Tuning a minibinder against a bacterial SH3b domain

The target is an SH3b domain-containing protein from Pseudomonadota: MCQRVSSWMTVLSRALLLCLPALAVQAADYRSVEPGEGSAAAILYDSPSKKGVPQFIIRRYTPVEVVVNLEGWAKVRDAAGGLAWIERAALADRRTLQVTADRAEVHQAADTASPLAFQAEKGVALELLEAGPAGWAKVRHRDGQTGYLRANQVWGL

The starting design is a 67-residue minibinder: MKKKTIRVKIEAKNKRDAFFKILKVLDKIGLDDDIELFIEVKIEDDGKPEYVLREKFRNNNRLSLKD

Predicted starting complex, target first:
Amino acid sequence: MCQRVSSWMTVLSRALLLCLPALAVQAADYRSVEPGEGSAAAILYDSPSKKGVPQFIIRRYTPVEVVVNLEGWAKVRDAAGGLAWIERAALADRRTLQVTADRAEVHQAADTASPLAFQAEKGVALELLEAGPAGWAKVRHRDGQTGYLRANQVWGL
Amino acid sequence: MKKKTIRVKIEAKNKRDAFFKILKVLDKIGLDDDIELFIEVKIEDDGKPEYVLREKFRNNNRLSLKD
């Protein structure tokens, strides 16, 4: 499923009424891996076909970036930059983030001085609740704990 | 910090069979972040047993088989 391209580019106006074409910036299309039946993981293939060669197993709730859409299939990129094909039925509109820091510090408020709510190790997937305030994201762990972490500690934001 | 270590040995006819058997193991274990999972896969596709995965599957959300 292609997201609508939405971007705001400031058109610079000067004494000369130059009309610069707006650069269309396509927002990254992040999805969560959520295969049917509550399955814990999905297979990534080398081609957009069920007869393709399985290359990877990716866990439920892992964020991926959709870079190519075909009928029934998506080519996706993961946090490591790898590319592979997944059935679109295994992707959900939900947003998740993957911890890239060795240990993400998740605070009770969007402030490094606030007490920690919990910590999450590298590779853990967290549901994105709010993108912000600037430099932060509000997240939820699968055990129900919520809090704020620094944006530079995750991938998929 | 209390982590469970689970070691699983899988025998498979080929790489494709191995991937689907791994999925079944993951479904059984679930999504517990406190589990360190070691999966060893043996494939006898060409008449020789071959180990294609001997990695810890902890907080890594991506798992691949070696050729």

The site centres on the target strand running from Gln55 to Arg59. Binder residues 61 and 63 pair with its backbone, while the binder's first helix covers a neighbouring hydrophobic patch around target Ile43 and Ile57. Binder loops reach toward target Arg60, Tyr61, Lys122 and Arg142. All structures and mutation effects here come from computation, not experiment. Each design is compared with its parent, the best design so far.

The first design makes R58K and N61G. Binder Arg58 forms a salt bridge with target Glu121, while Asn61 pairs with target Arg59 and touches target Thr62, Gln98 and Gly123. The change is predicted to be neutral, so the parent stays. Lysine keeps the bridge and glycine makes only glancing contact, suggesting that the asparagine is dispensable.

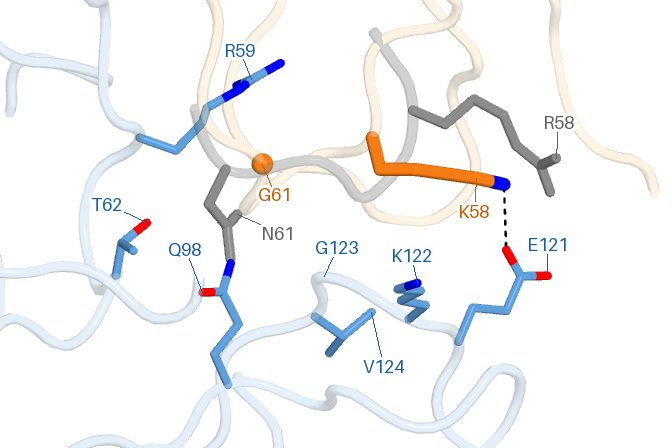
N61G and R58K, old side chains gray and new orange, near target Arg59, Gln98 and Glu121 in blue. Dashes in these pictures mark polar contacts in a single prediction; the text goes by what most predictions agree on, which may be fewer bonds.

Next come I22M in the helix and L63V in the pairing strand. Binder Ile22 rests on target Ile57, and Leu63 hydrogen-bonds to that residue's backbone. The prediction is again neutral. Both contacts survive, as one might expect of swaps among hydrophobic side chains.

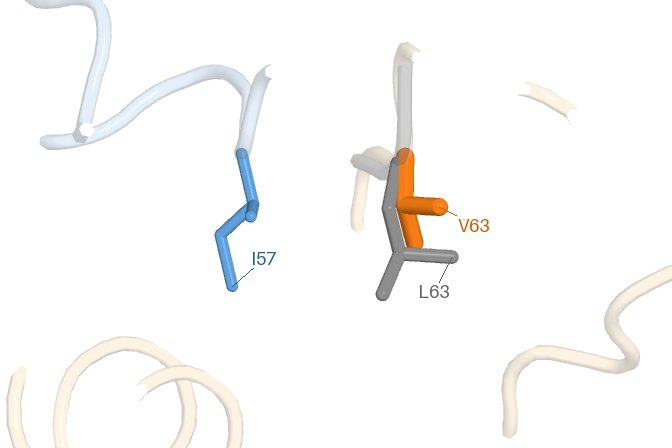
L63V beside target Ile57.

F20V, L23Y and D27E alter the helix face that covers target Ala40 to Ile43, and N61W alters the strand opposite target Arg59. Together they are predicted to be neutral. Binder Val20 loses target Ile43, Tyr23 and Glu27 hydrogen-bond to target Ser39, and Trp61 keeps the strand pairing. Gains and losses may cancel.

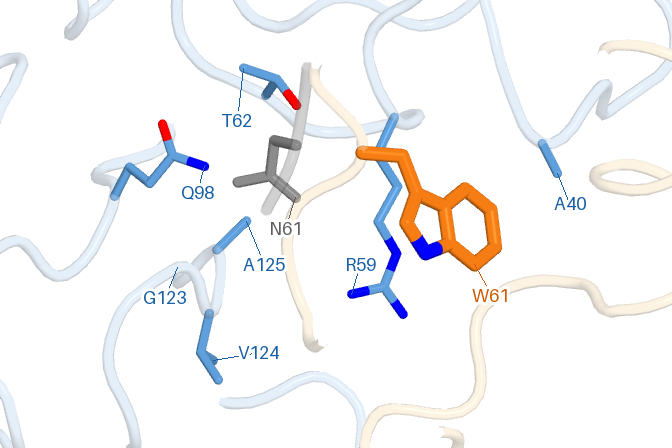
N61W with target Ala40, Arg59 and Gln98.

The next design combines L31Y, N59D, R62I and L63M. Binder Leu31 touches target Ala40, Arg60, Tyr61 and Arg142, and binder Asn59 grazes the loop around target Lys122. In the binder strand, Arg62 forms a salt bridge with target Asp78, and Leu63 pairs with target Ile57. The set is predicted to be beneficial and becomes the parent. Binder Tyr31 trades target Ala40 for Arg59, while binder Ile62 gives up the bridge and lies against target Phe56, Ile58 and Asp78. A β-branched hydrophobic residue plausibly suits this strand, though no single mutation can take the credit.

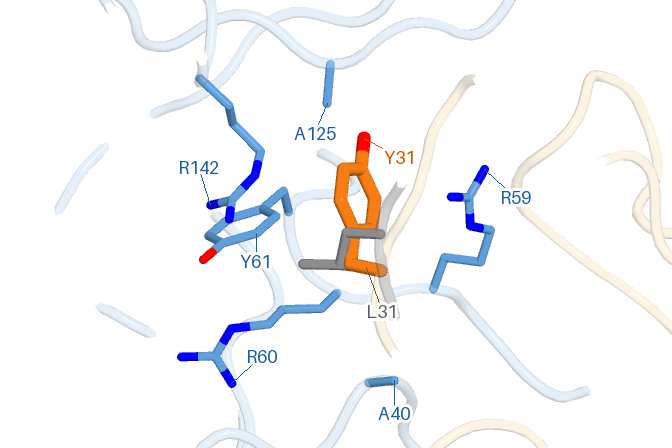
L31Y among target Arg59, Arg60, Tyr61 and Arg142.

F19V and L23F change the helix, where binder Phe19 spans target Pro54 to Ile57 and Leu23 touches target Ala41 and Ile43. The pair is predicted to be strongly deleterious. No reliable bound arrangement emerges, so contacts cannot explain it, but shrinking one side chain and enlarging its neighbour may spoil the fit.

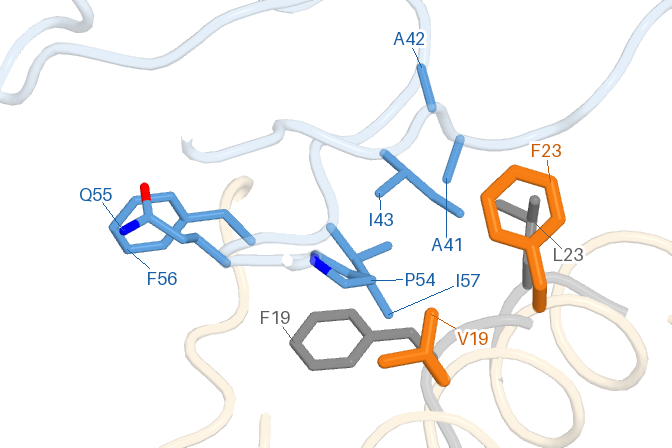
F19V and L23F with target Ile43, Pro54, Phe56 and Ile57.

F57I changes a binder loop residue lying on target Ile57 and Arg59, and I62R restores arginine where isoleucine meets target Ile58. The predicted effect is deleterious. The salt bridge to target Asp78 returns, but the two positions lose target Ile57 and Ile58, respectively. Nonpolar packing seems to be worth more here than the charge pair.

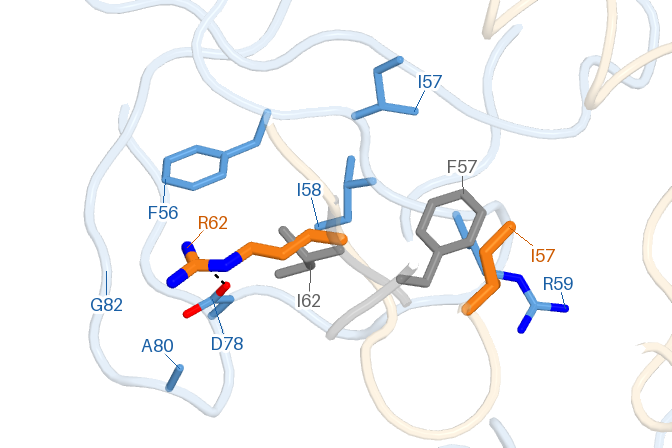
I62R and F57I near target Ile57, Ile58 and Asp78.

R58E and N61G follow. In this parent, binder Arg58 has no lasting target contact, while Asn61 hydrogen-bonds to target Arg59, Gln98 and Gly123. The pair is predicted to be beneficial and is carried forward. Binder Gly61 keeps the backbone bond to target Arg59, Met63 gains packing against target Ile57, and Glu58 stays clear of the target. The strand may settle more closely, but N61G was part of a neutral design earlier, so the gain may depend on its background or on R58E.

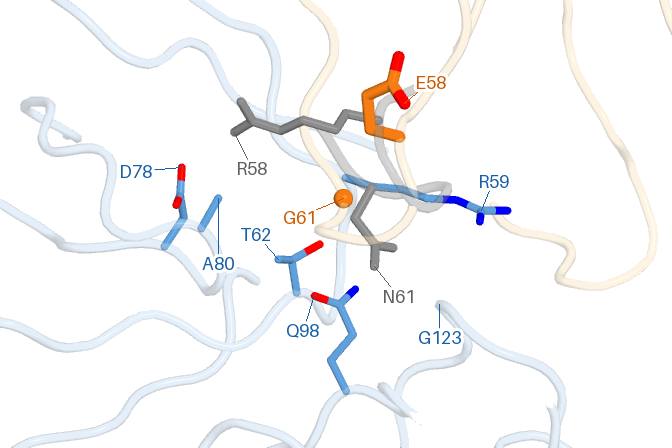
N61G and R58E with target Arg59, Thr62 and Gln98.

D59N, I62R and M63L restore starting residues. Binder Asp59 currently contacts target Gln98 and Lys122, Ile62 covers target Phe56 and Ile58, and Met63 leans on target Ile57. The reversion is predicted to be strongly deleterious. Binder Asn59 loses its hydrogen bond to target Gln98, and the strand loses packing against both target isoleucines. Once more, the regained salt bridge apparently cannot compensate.

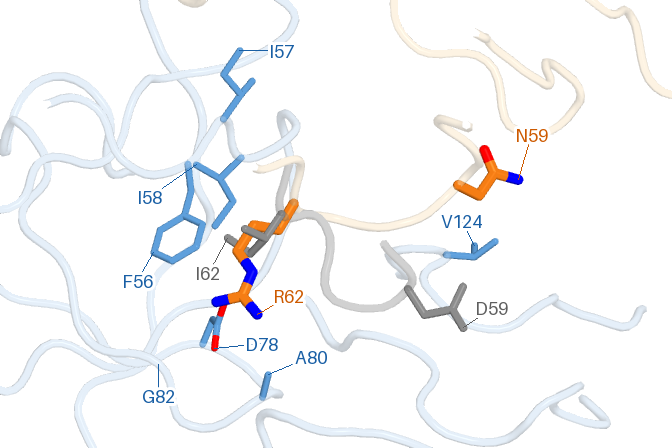
I62R and D59N with target Phe56, Ile58 and Asp78.

Another design makes F19L, D33P and N60I. Binder Phe19 lies along target Pro54 to Ile57, whereas its loop residues Asp33 and Asn60 only brush the surface. The prediction is strongly deleterious, and the binder cannot be placed with confidence. Losing the aromatic ring is a plausible cause, though proline could also distort its loop.

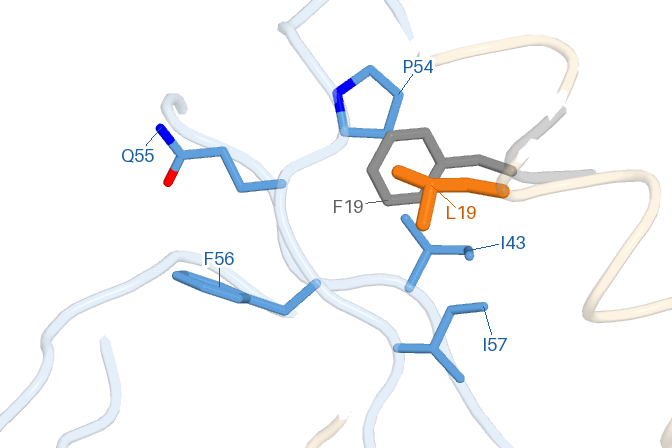
F19L beside target Ile43 and Pro54 to Ile57.

K3E, F20Y, L26F and D59Y come together. Binder Lys3 and Leu26 hardly reach the target, Phe20 touches target Ile43, and Asp59 makes a backbone hydrogen bond with target Gln98. These mutations are predicted to be strongly deleterious. Binder Tyr20 gains a hydrogen bond to target Tyr45, and Phe26 gains packing, but the bond to target Gln98 disappears and binder Phe57 leaves target Ile57. The added bulk may displace the binder loop.

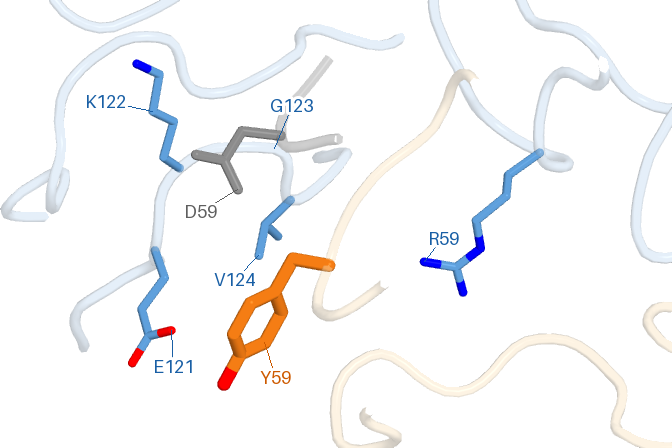
D59Y near target Glu121, Lys122 and Gly123, with the old binder laid onto the new pose.

Next are K3R, L23I and F57L. Binder Lys3 skims target Glu121, Leu23 covers target Ala41 to Ile43, and Phe57 spans target Ile57 and Arg59. The design is predicted to be deleterious. Binder Ile23 adds contact with target Ile57, but Leu57 and Met63 no longer pack there. Leucine may lack the reach of the ring it replaces.

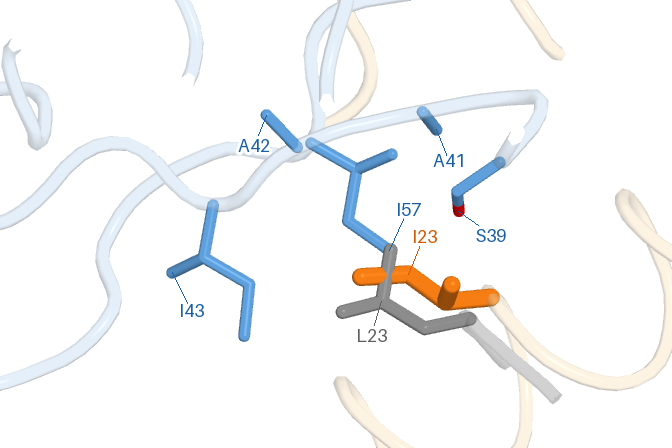
L23I with target Ala41, Ala42, Ile43 and Ile57.

L23R and F57V revisit those two hydrophobic contacts, joined by D32E, where binder Asp32 makes a backbone hydrogen bond with target Arg59. Here the predicted effect is strongly deleterious. Binder Arg23 touches target Ala41 and Ile57 but leaves Ile43, while binder Glu32 and Val57 only graze the target. A charge on the nonpolar patch and a smaller loop residue could both contribute.

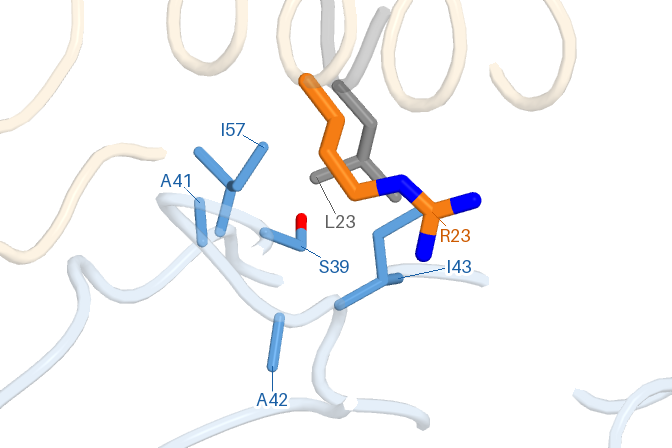
L23R with target Ala41, Ile43 and Ile57.

K2E and G30K alter binder loops: Lys2 has no steady partner, and Gly30 just reaches target Ala40. The pair is predicted to be strongly deleterious. Neither new residue engages the target, yet binder Asp32 and Asp59 lose their hydrogen bonds to it. The effect looks indirect, perhaps because glycine permits a turn that lysine resists.

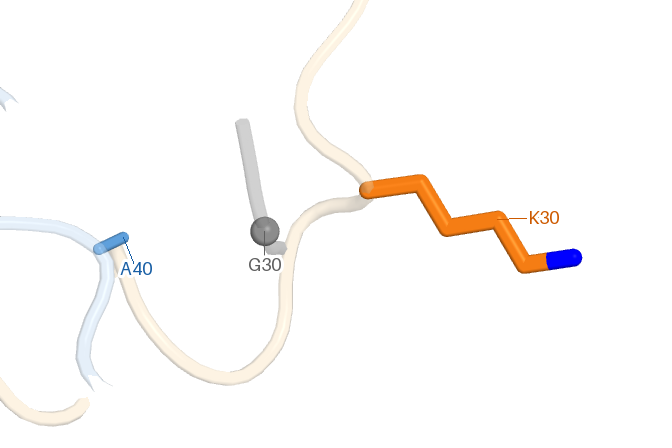
G30K near target Ala40.

F20N and L23I change the helix residues over target Ile43, and D33M changes a loop residue with only faint contacts. This combination is also predicted to be strongly deleterious. Binder Asn20 nearly loses target Ile43, although Ile23 keeps it and Met33 gains target Arg59, Gly123 and Val124. Since F20V lost that contact in a neutral design, the contacts explain little; asparagine's weak helix preference may matter.

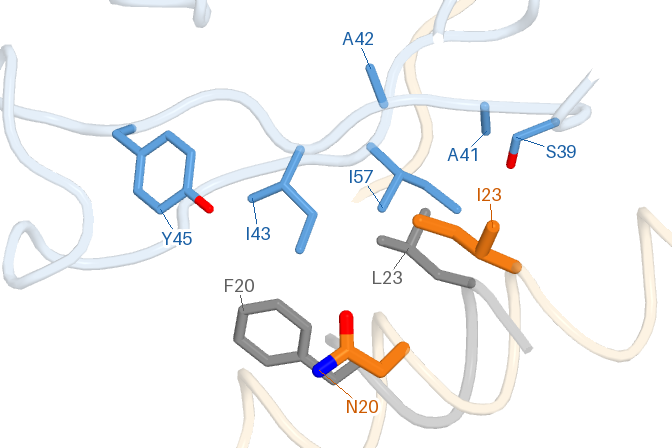
L23I and F20N near target Ala41, Ile43 and Tyr45.

Y31E, D59S and N60L act on the loops. Binder Tyr31 lies against target Arg59 to Tyr61 and Arg142, binder Asp59 contacts target Gln98 and Lys122, and binder Asn60 is peripheral. The outcome is predicted to be strongly deleterious. Binder Glu31 forms a salt bridge with target Arg142 but leaves the other arginines, and Ser59 loses its hold. Broad aromatic packing may serve better than a charge pair here.

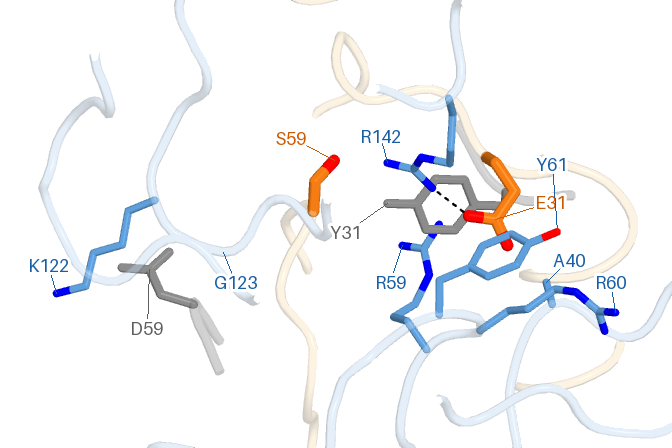
Y31E and D59S with target Arg60, Tyr61, Lys122 and Arg142.

R16M, F19W, N60S and G61S span both helix and strand. Binder Arg16 hydrogen-bonds to the backbone of target Lys50 and Gly52, and binder Phe19 covers target Pro54 to Ile57. Binder Asn60 makes little contact, and Gly61 pairs with target Arg59. The prediction is strongly deleterious, with no dependable model of the complex. Methionine cannot replace arginine's hydrogen bonds and tryptophan may be too large, but the causes cannot be separated.

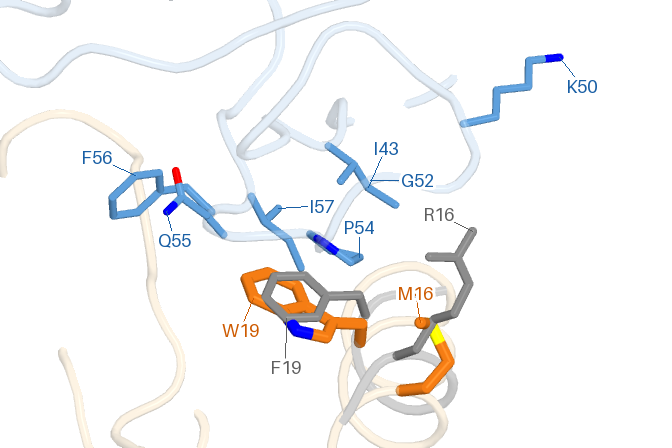
F19W and R16M near target Lys50, Gly52, Pro54 and Phe56.

L26K and D32F replace a helix residue skimming target Ala41 and Ile57 and the loop residue bonded to target Arg59. They are predicted to be strongly deleterious. Binder Phe32 keeps the backbone bond, Lys26 presses against target Ala41 and Ile57, and binder Arg16 slips off target Pro54. Placing a charge against nonpolar surface is a possible cost.

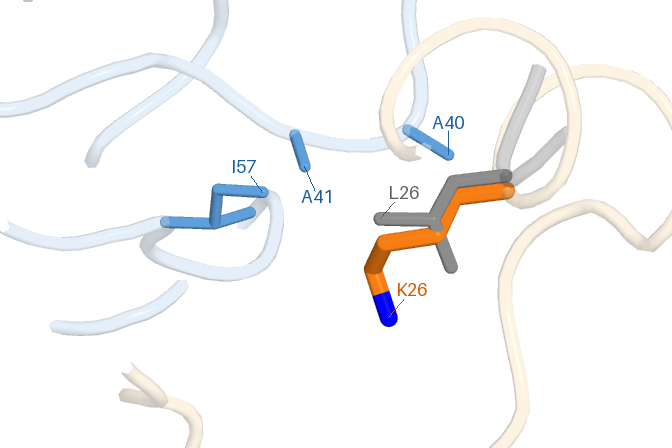
L26K with target Ala40, Ala41 and Ile57.

I22T changes a helix residue resting on target Ile57, while K42S and E55G change binder strand residues with no lasting target contact. The design is predicted to be beneficial and is kept. Binder Thr22 still touches target Ile57 and the others remain unengaged, so the contacts do not explain the gain.

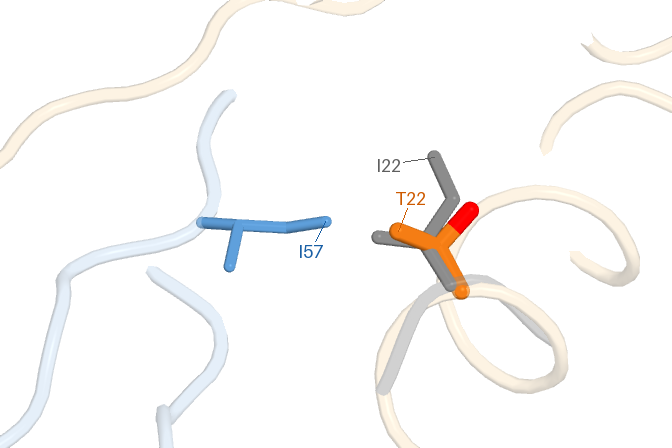
I22T beside target Ile57.

This last design is the best overall, with a confidently modelled interface and a large predicted improvement over the start. It carries I22T, L31Y, K42S, E55G, R58E, N59D, N61G, R62I and L63M: MKKKTIRVKIEAKNKRDAFFKTLKVLDKIGYDDDIELFIEVSIEDDGKPEYVLRGKFEDNGIMSLKD

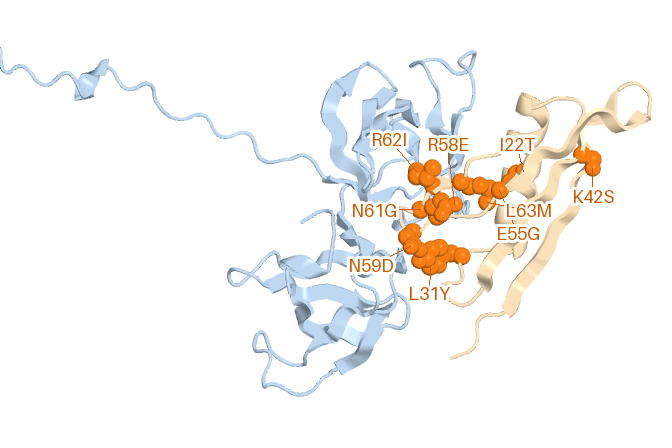
The final complex, with the target pale blue, the binder pale orange and side chains that differ from the start as orange spheres.

The predictions favor a binder that pairs with the target backbone at Ile57 and Arg59 and surrounds that pairing with hydrophobic packing. In the binder strand, that means isoleucine rather than arginine at 62, with methionine fitting at 63 and glycine sufficing at 61. In the binder helix, they favor Arg16 for hydrogen bonds to the target backbone, Phe19 as a central aromatic contact, and uncharged residues such as Phe20 and Leu23 over target Ile43. In the binder loops, they favor aromatic Tyr31 and Phe57 around target Arg59, along with Gly30 and the backbone bonds at Asp32 and Asp59.

The changes to avoid are replacing binder Phe19, shrinking Phe57, putting positive charge at 23 or 26, and trading packing for a salt bridge. Because every design changes several residues at once, each of these preferences remains an inference.